Interviewer: The target is ferrous iron transport protein A from Actinomycetota: MGPRHGQGKHSAGRRNSEVVRLGDLKPGTTGTIQRLSCNRRLRRRLMNMGVVAGTPFEIERVAPLGDPVELKLKDFHLTLRNEEAGDIWVEVDDE

The starting design is a 63-residue minibinder: QEIIVLVPKPDGEYVLYILDEDDKGTPTVLYEMRFSKKFAKKFEKRMKKYAKKENMPFIKIVQ

This is the structural model for those sequences.
Amino acid sequence: MGPRHGQGKHSAGRRNSEVVRLGDLKPGTTGTIQRLSCNRRLRRRLMNMGVVAGTPFEIERVAPLGDPVELKLKDFHLTLRNEEAGDIWVEVDDE
Amino acid sequence: QEIIVLVPKPDGEYVLYILDEDDKGTPTVLYEMRFSKKFAKKFEKRMKKYAKKENMPFIKIVQ
Repeated sequence: MGPRHGQGKHSAGRRNSEVVRLGDLKPGTTGTIQRLSCNRRLRRRLMNMGVVAGTPFEIERVAPLGDPVELKLKDFHLTLRNEEAGDIWVEVDDE
Repeated sequence: QEIIVLVPKPDGEYVLYILDEDDKGTPTVLYEMRFSKKFAKKFEKRMKKYAKKENMPFIKIVQ
């Protein structure tokens, strides 16, 4: 839950505690793309490949050494290296 | 040099690759994306525009 509700009175130490790096997630995790922290050139590439704020995602597979990561975005499947996955910040669903 | 290659599949799906070709002409796959025909036209248009802006060849394989 964002800064929106109820939270005005105890917001100390919160929020964006639920925004984590996509590269740290395990298979089966779902959520929503929040933002990218990479340089502009890589950001443009990722965004054109569909890694855009507000897009729902699911982690389908993570290779044994954590690289690459296979990701489902709404309409397509994308394979990313861990380096790029670490620059993608996401909000994880409650599950 | 980075190159975008779009490959239509017989079953109506598509795979898009971003390849890096070294000085010897050896390709390495940097990214692989798989998607359905339902979204292919919009996505092809977007990736063509991206390729043009980045001065990358865009190659569509024809069956």

How does it sit?

Designer: Its third strand pairs with the target's, Glu32 and Arg34 making backbone hydrogen bonds to target Thr79 and His77. Binder Tyr31, Met33 and Phe43 gather around target Met49, while Glu2 and Glu54 form salt bridges with a cluster of target arginines. All structures and binding effects here are computed, not measured.

Interviewer: What is the effect of binder substitutions I18S, F35I and R46H together?

Designer: Very unfavourable: predicted binding suffers greatly. In the template, the best design so far, Ile18 rests on target Arg45, Phe35 meets target Phe76, and Arg46 hydrogen-bonds to target Asn48's backbone. The variant has no reliable placement. Shrinking these side chains may remove support, but none can be blamed individually.

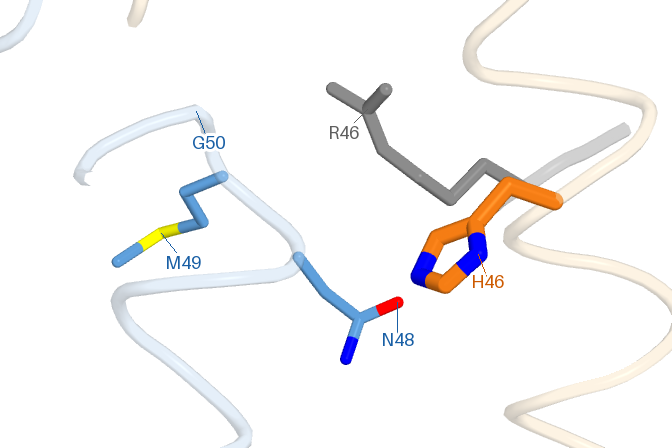
R46H overlaid on the template's pose near target Asn48, Met49 and Gly50, with the old side chain gray, the new orange and the target's residues blue. Each close-up shows one of several predicted models, with close polar atoms joined by dashes; the discussion ignores those that don't recur across predictions.

Interviewer: Does R46K leave binding better or worse?

Designer: Worse, by prediction. Lysine keeps the bond to target Asn48's backbone, but binder Tyr50 loses contact with target Arg44. Arginine's longer reach may seat the helix better.

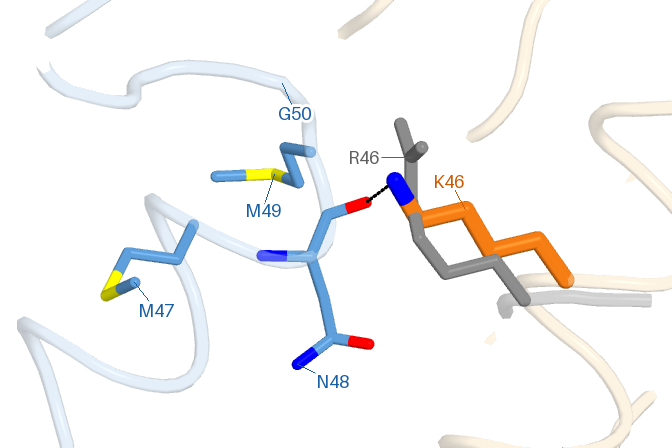
R46K beside target Asn48, Met49 and Gly50.

Interviewer: How does E54R change binding?

Designer: It sharply erodes predicted binding. Glu54 pairs with target Arg41 and Arg44, and reversing its charge leaves no dependable pose, probably through repulsion.

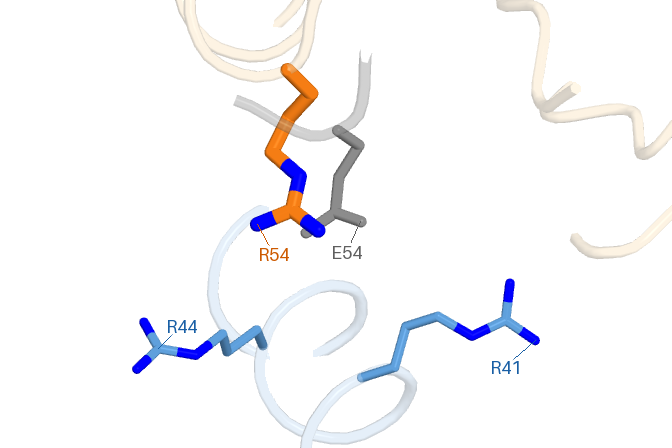
E54R with target Arg41 and Arg44.

Interviewer: How would you characterise I18V?

Designer: As strongly unfavourable in the prediction. Valine still touches target Arg45, but binder Tyr31, Met33 and Met47 lose contact with target Met49, Leu78 and Asn48, respectively. Despite new contacts elsewhere, one missing carbon seems to unsettle the surrounding packing.

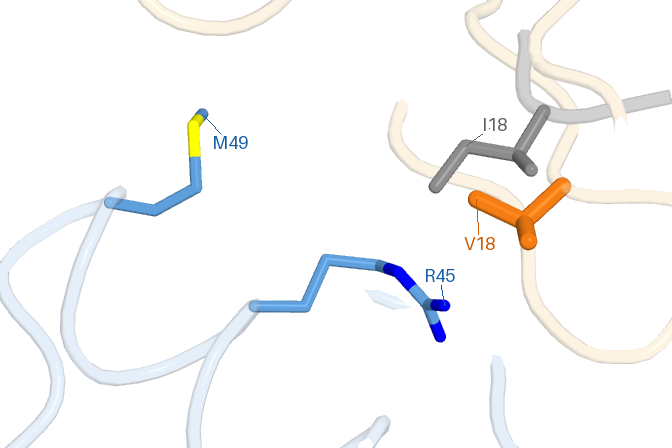
I18V with target Arg45 and Met49.

Interviewer: Is binding better or worse with I18L, E32G and F39V?

Designer: Far worse, as modelled, with no convincing complex. The original residues meet target Arg45, Thr79 and Asp75, respectively. Glycine could loosen the pairing strand, though this variant doesn't isolate it.

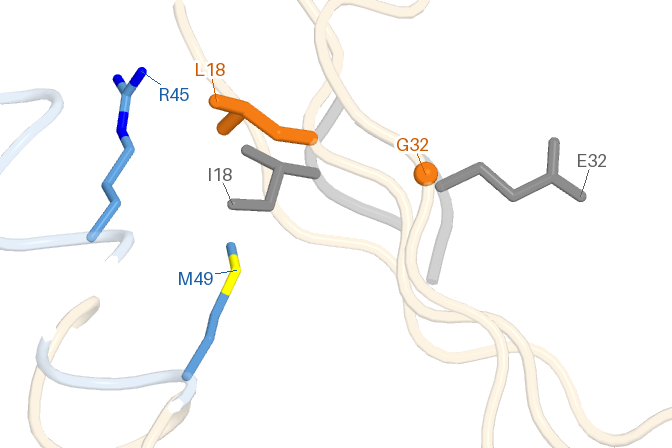
E32G and I18L with target Arg45 and Met49.

Interviewer: What does M33Q do?

Designer: It severely weakens expected binding. Met33 nestles among target Met49, Phe76 and Leu78, whereas the glutamine variant finds no clear position. A polar amide probably suits that greasy patch poorly.

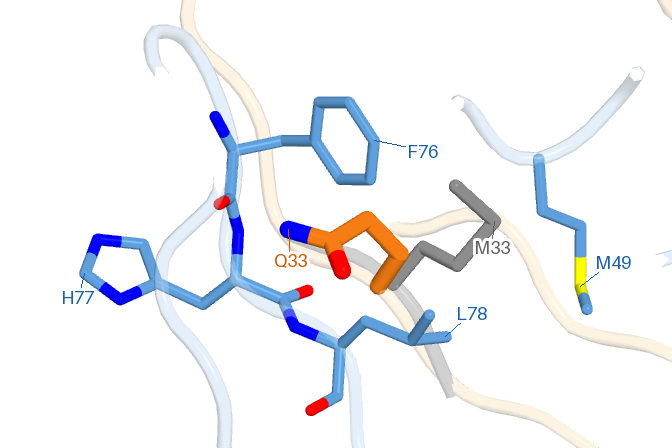
M33Q overlaid on the template's pose near target Met49, Phe76 and Leu78.

Interviewer: What is the effect of F43H?

Designer: Favourable: predicted binding improves. Phenylalanine lies against target Met49; histidine instead meets target Phe76 and hydrogen-bonds to target Asp75. A polar ring seems to suit this boundary between aromatic and acidic surface. Some packing is lost elsewhere, but binder Lys42 gains a salt bridge to target Asp75, and binder Arg46 a bond to target Met49's backbone. This becomes the template.

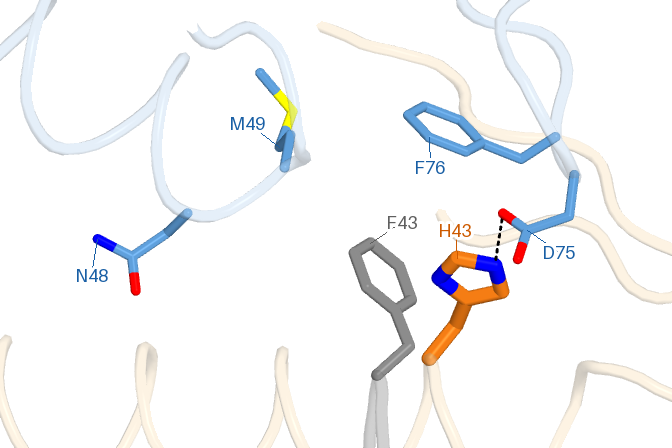
F43H with target Met49, Asp75 and Phe76.

Interviewer: Is Y50F better or worse than that template?

Designer: Far worse, by prediction. Tyr50 lies against target Arg45 and Asn48 and hydrogen-bonds to that arginine. Without the hydroxyl no trustworthy pose emerges, suggesting this template depends on the bond.

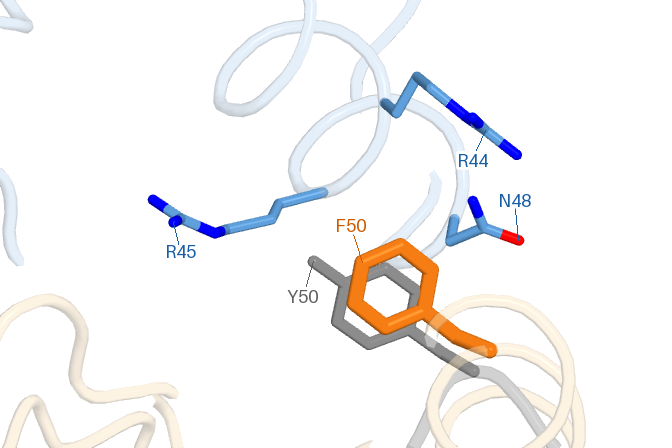
Y50F with target Arg44, Arg45 and Asn48.

Interviewer: How do F39V, Y50F and N55G together change binding?

Designer: They greatly erode modelled binding. Val39 still touches target Asp75, and binder position 55 has no lasting contact either way. Phe50 keeps the ring's packing but lacks the bond to target Arg45, a plausible cause given Y50F alone.

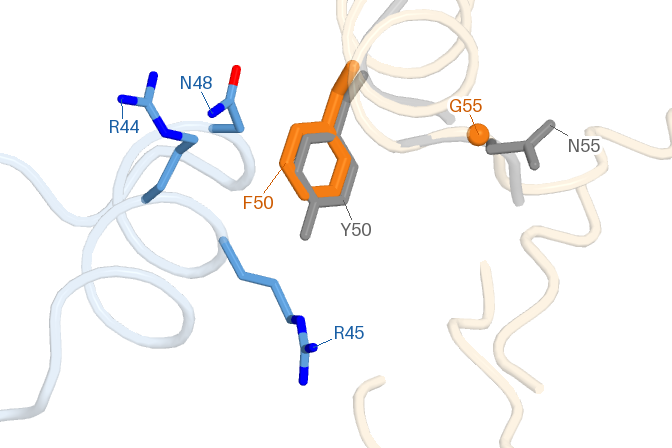
Y50F and N55G with target Arg44, Arg45 and Asn48.

Interviewer: Characterise I18H.

Designer: Unfavourable: computed binding suffers. Histidine gives up isoleucine's packing against target Arg45 and only grazes target Arg41. Nearby contacts rearrange, with binder Glu2 losing its salt bridge to target Arg45. The polar ring seems a poorer fit.

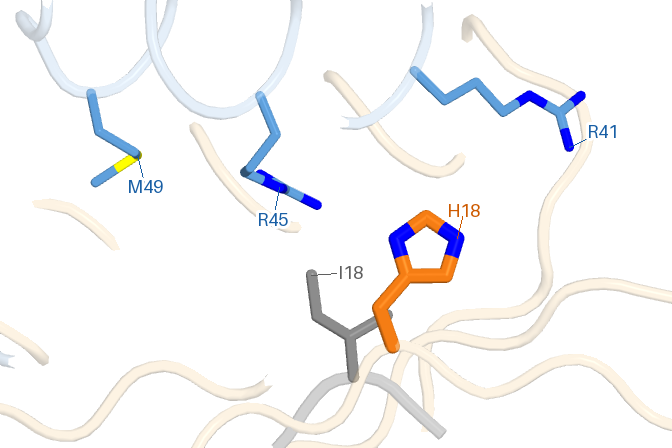
I18H with target Arg41, Arg45 and Met49.

Interviewer: Better or worse with E2Q, I18Y and E54A?

Designer: Much worse, as predicted, with no reliable placement. The template's Glu2 pairs with target Arg41 and Arg45, and its Glu54 with target Arg44. Losing both charges may contribute, as may a bulkier residue beside target Arg45.

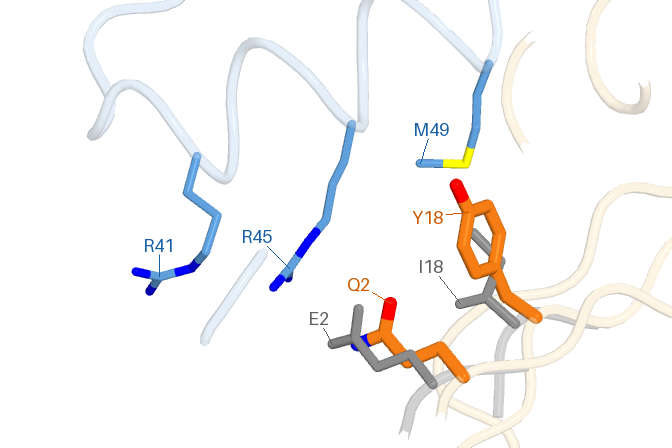
I18Y and E2Q with target Arg41, Arg45 and Met49.

Interviewer: What does M47H do to binding?

Designer: It cuts predicted binding sharply. Binder Met47 presses against target Met49, while histidine merely brushes target Asn48 and Met49. A flexible, nonpolar chain probably fills this space better.

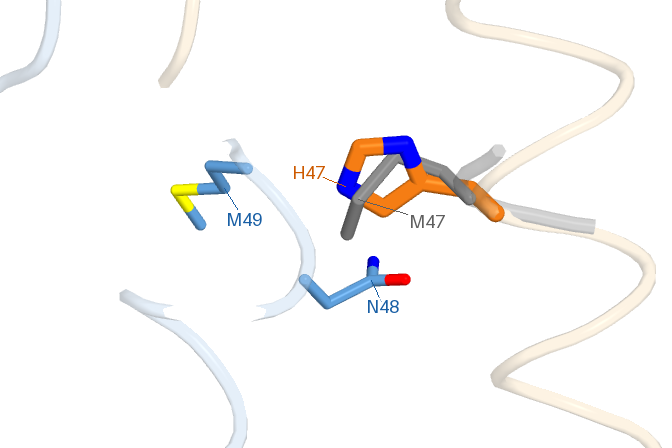
M47H with target Asn48 and Met49.

Interviewer: What is the effect of Y31N, Y50F and K60Y?

Designer: Favourable: modelled binding improves, and all three join His43 in the template. Tyr31 spreads across target Leu42, Arg45, Met49, Leu80 and Glu84. The smaller Asn31 still touches target Met49 and hydrogen-bonds to target Arg45, Glu84 and the Thr79 backbone. Phe50 lies against target Arg44, Arg45 and Asn48, while binder position 60 makes no lasting contact.

Asn31's bond to target Arg45 may make the Tyr50 hydroxyl dispensable, which would explain why Y50F is tolerated here. Still, no substitution can take sole credit.

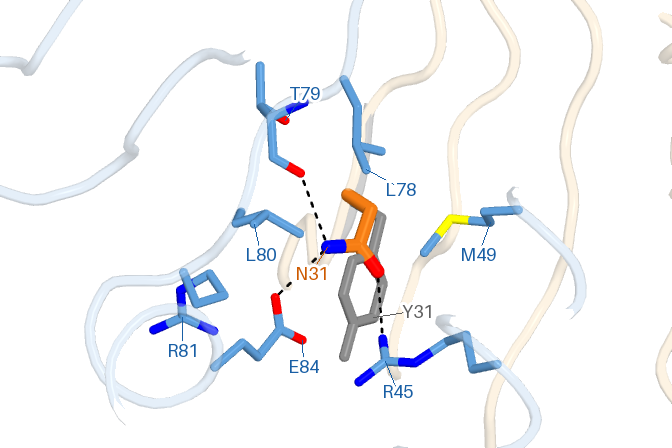
Y31N with target Arg45, Met49, Thr79 and Glu84.

Interviewer: Do L30H, F39V and M56I leave binding better or worse?

Designer: Neither; predicted binding looks about equal, so the template stays. Leu30's packing against target Arg45 gives way to glancing contacts, Val39 still meets target Asp75, and binder position 56 stays out of steady contact. New salt bridges elsewhere may offset any loss.

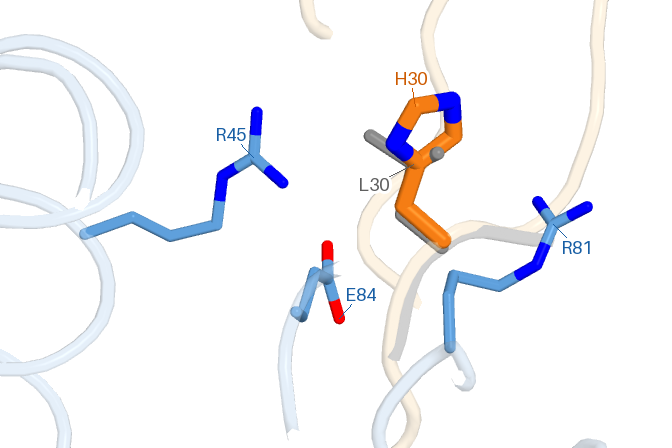
L30H with target Arg45, Arg81 and Glu84.

Interviewer: How do Q1M, F39V and K41E change things?

Designer: They leave expected binding roughly as is, and aren't carried forward. Binder positions 1 and 41 don't steadily engage the target, and valine again preserves the contact with target Asp75, so a ring seems unnecessary there.

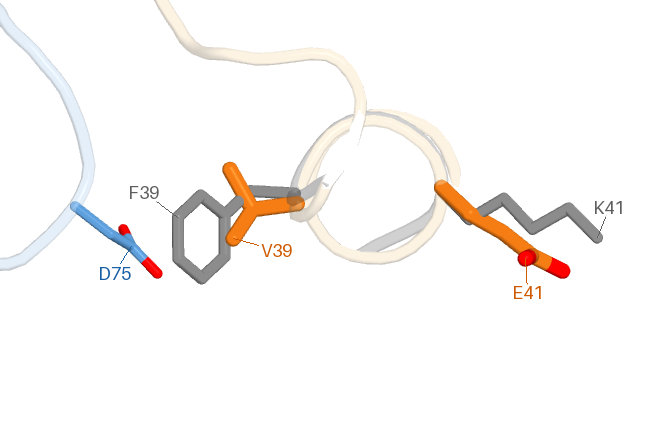
F39V and K41E with target Asp75.

Interviewer: Characterise I18H, L19A and K38S.

Designer: Very unfavourable: predicted binding suffers badly. Ile18 now touches target Arg45 and Met49; histidine keeps only the arginine. Binder Asn31 also loses its contacts with target Met49 and Thr79. Binder positions 19 and 38 have no steady target contact, so any contribution from them is probably indirect.

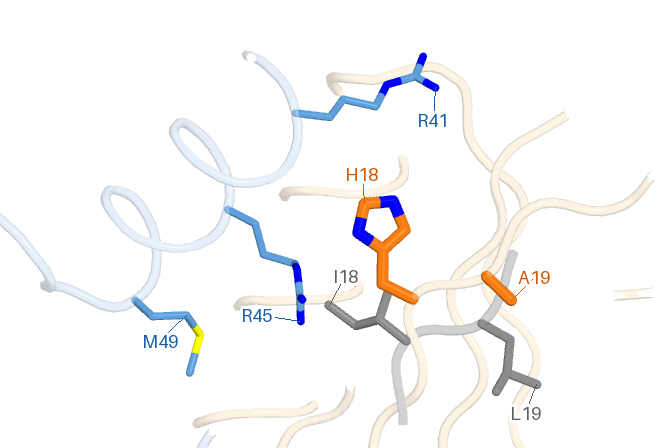
I18H and L19A with target Arg41, Arg45 and Met49.

Interviewer: Better or worse with I18H, K24Q and F39V?

Designer: Worse, as computed. His18 again misses target Met49, while Val39 retains target Asp75 and binder position 24 makes no lasting contact. Histidine is the likeliest cause, given its earlier result alone.

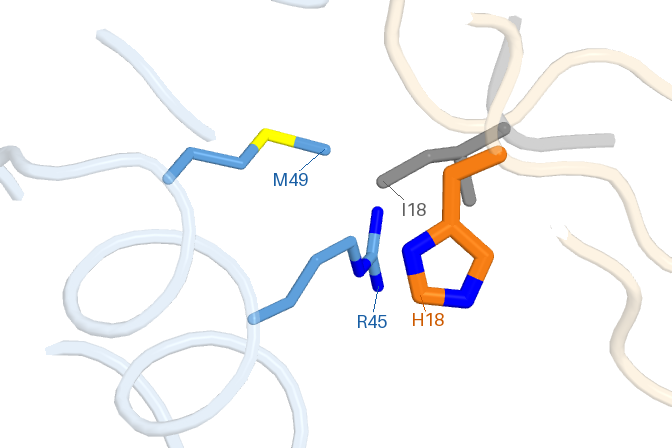
I18H with target Arg45 and Met49.

Interviewer: What do F39H, R46Y and M47T do?

Designer: They erode predicted binding. His39 still meets target Asp75, but Tyr46 loses arginine's backbone bonds to target Asn48 and Met49, and Thr47 loses the packing against target Met49. Both only skim target Asn48, and either loss could matter.

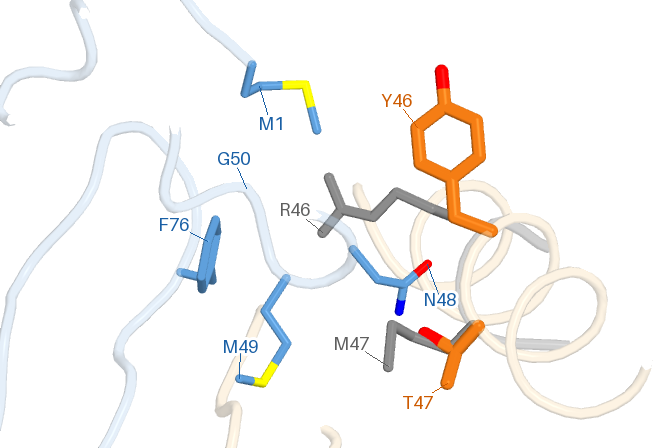
R46Y and M47T with target Asn48, Met49 and Phe76.

Interviewer: Which design comes out best overall?

Designer: The one carrying Y31N, F43H, Y50F and K60Y, predicted to bind far better than the start, with a confidently modelled interface: QEIIVLVPKPDGEYVLYILDEDDKGTPTVLNEMRFSKKFAKKHEKRMKKFAKKENMPFIYIVQ

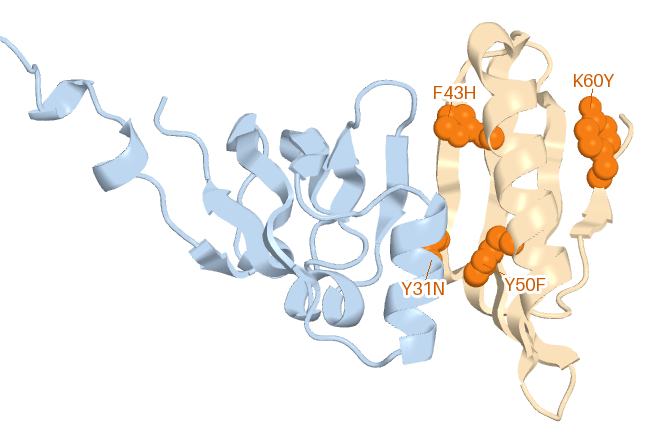
The final complex, with the target pale blue, the binder pale orange and side chains that differ from the start as orange spheres.

Interviewer: So what does this target want from a binder?

Designer: The predictions favour a strand pairing through binder positions 32 and 34 with target Thr79 and His77, and nonpolar Ile18, Met33 and Met47 around target Met49. Bordering that patch, they favour hydrogen bonds: His43 to target Asp75, Arg46 to the target's backbone and, in combination with Phe50, Asn31 to target Arg45 and Glu84. Acidic side chains at binder position 54, and possibly 2, suit the target's arginines, while position 39 tolerates valine.

They disfavour a positive charge at binder position 54, smaller or polar replacements at 18, polar ones at 33 or 47, and removing the Tyr50 hydroxyl while Tyr31 remains.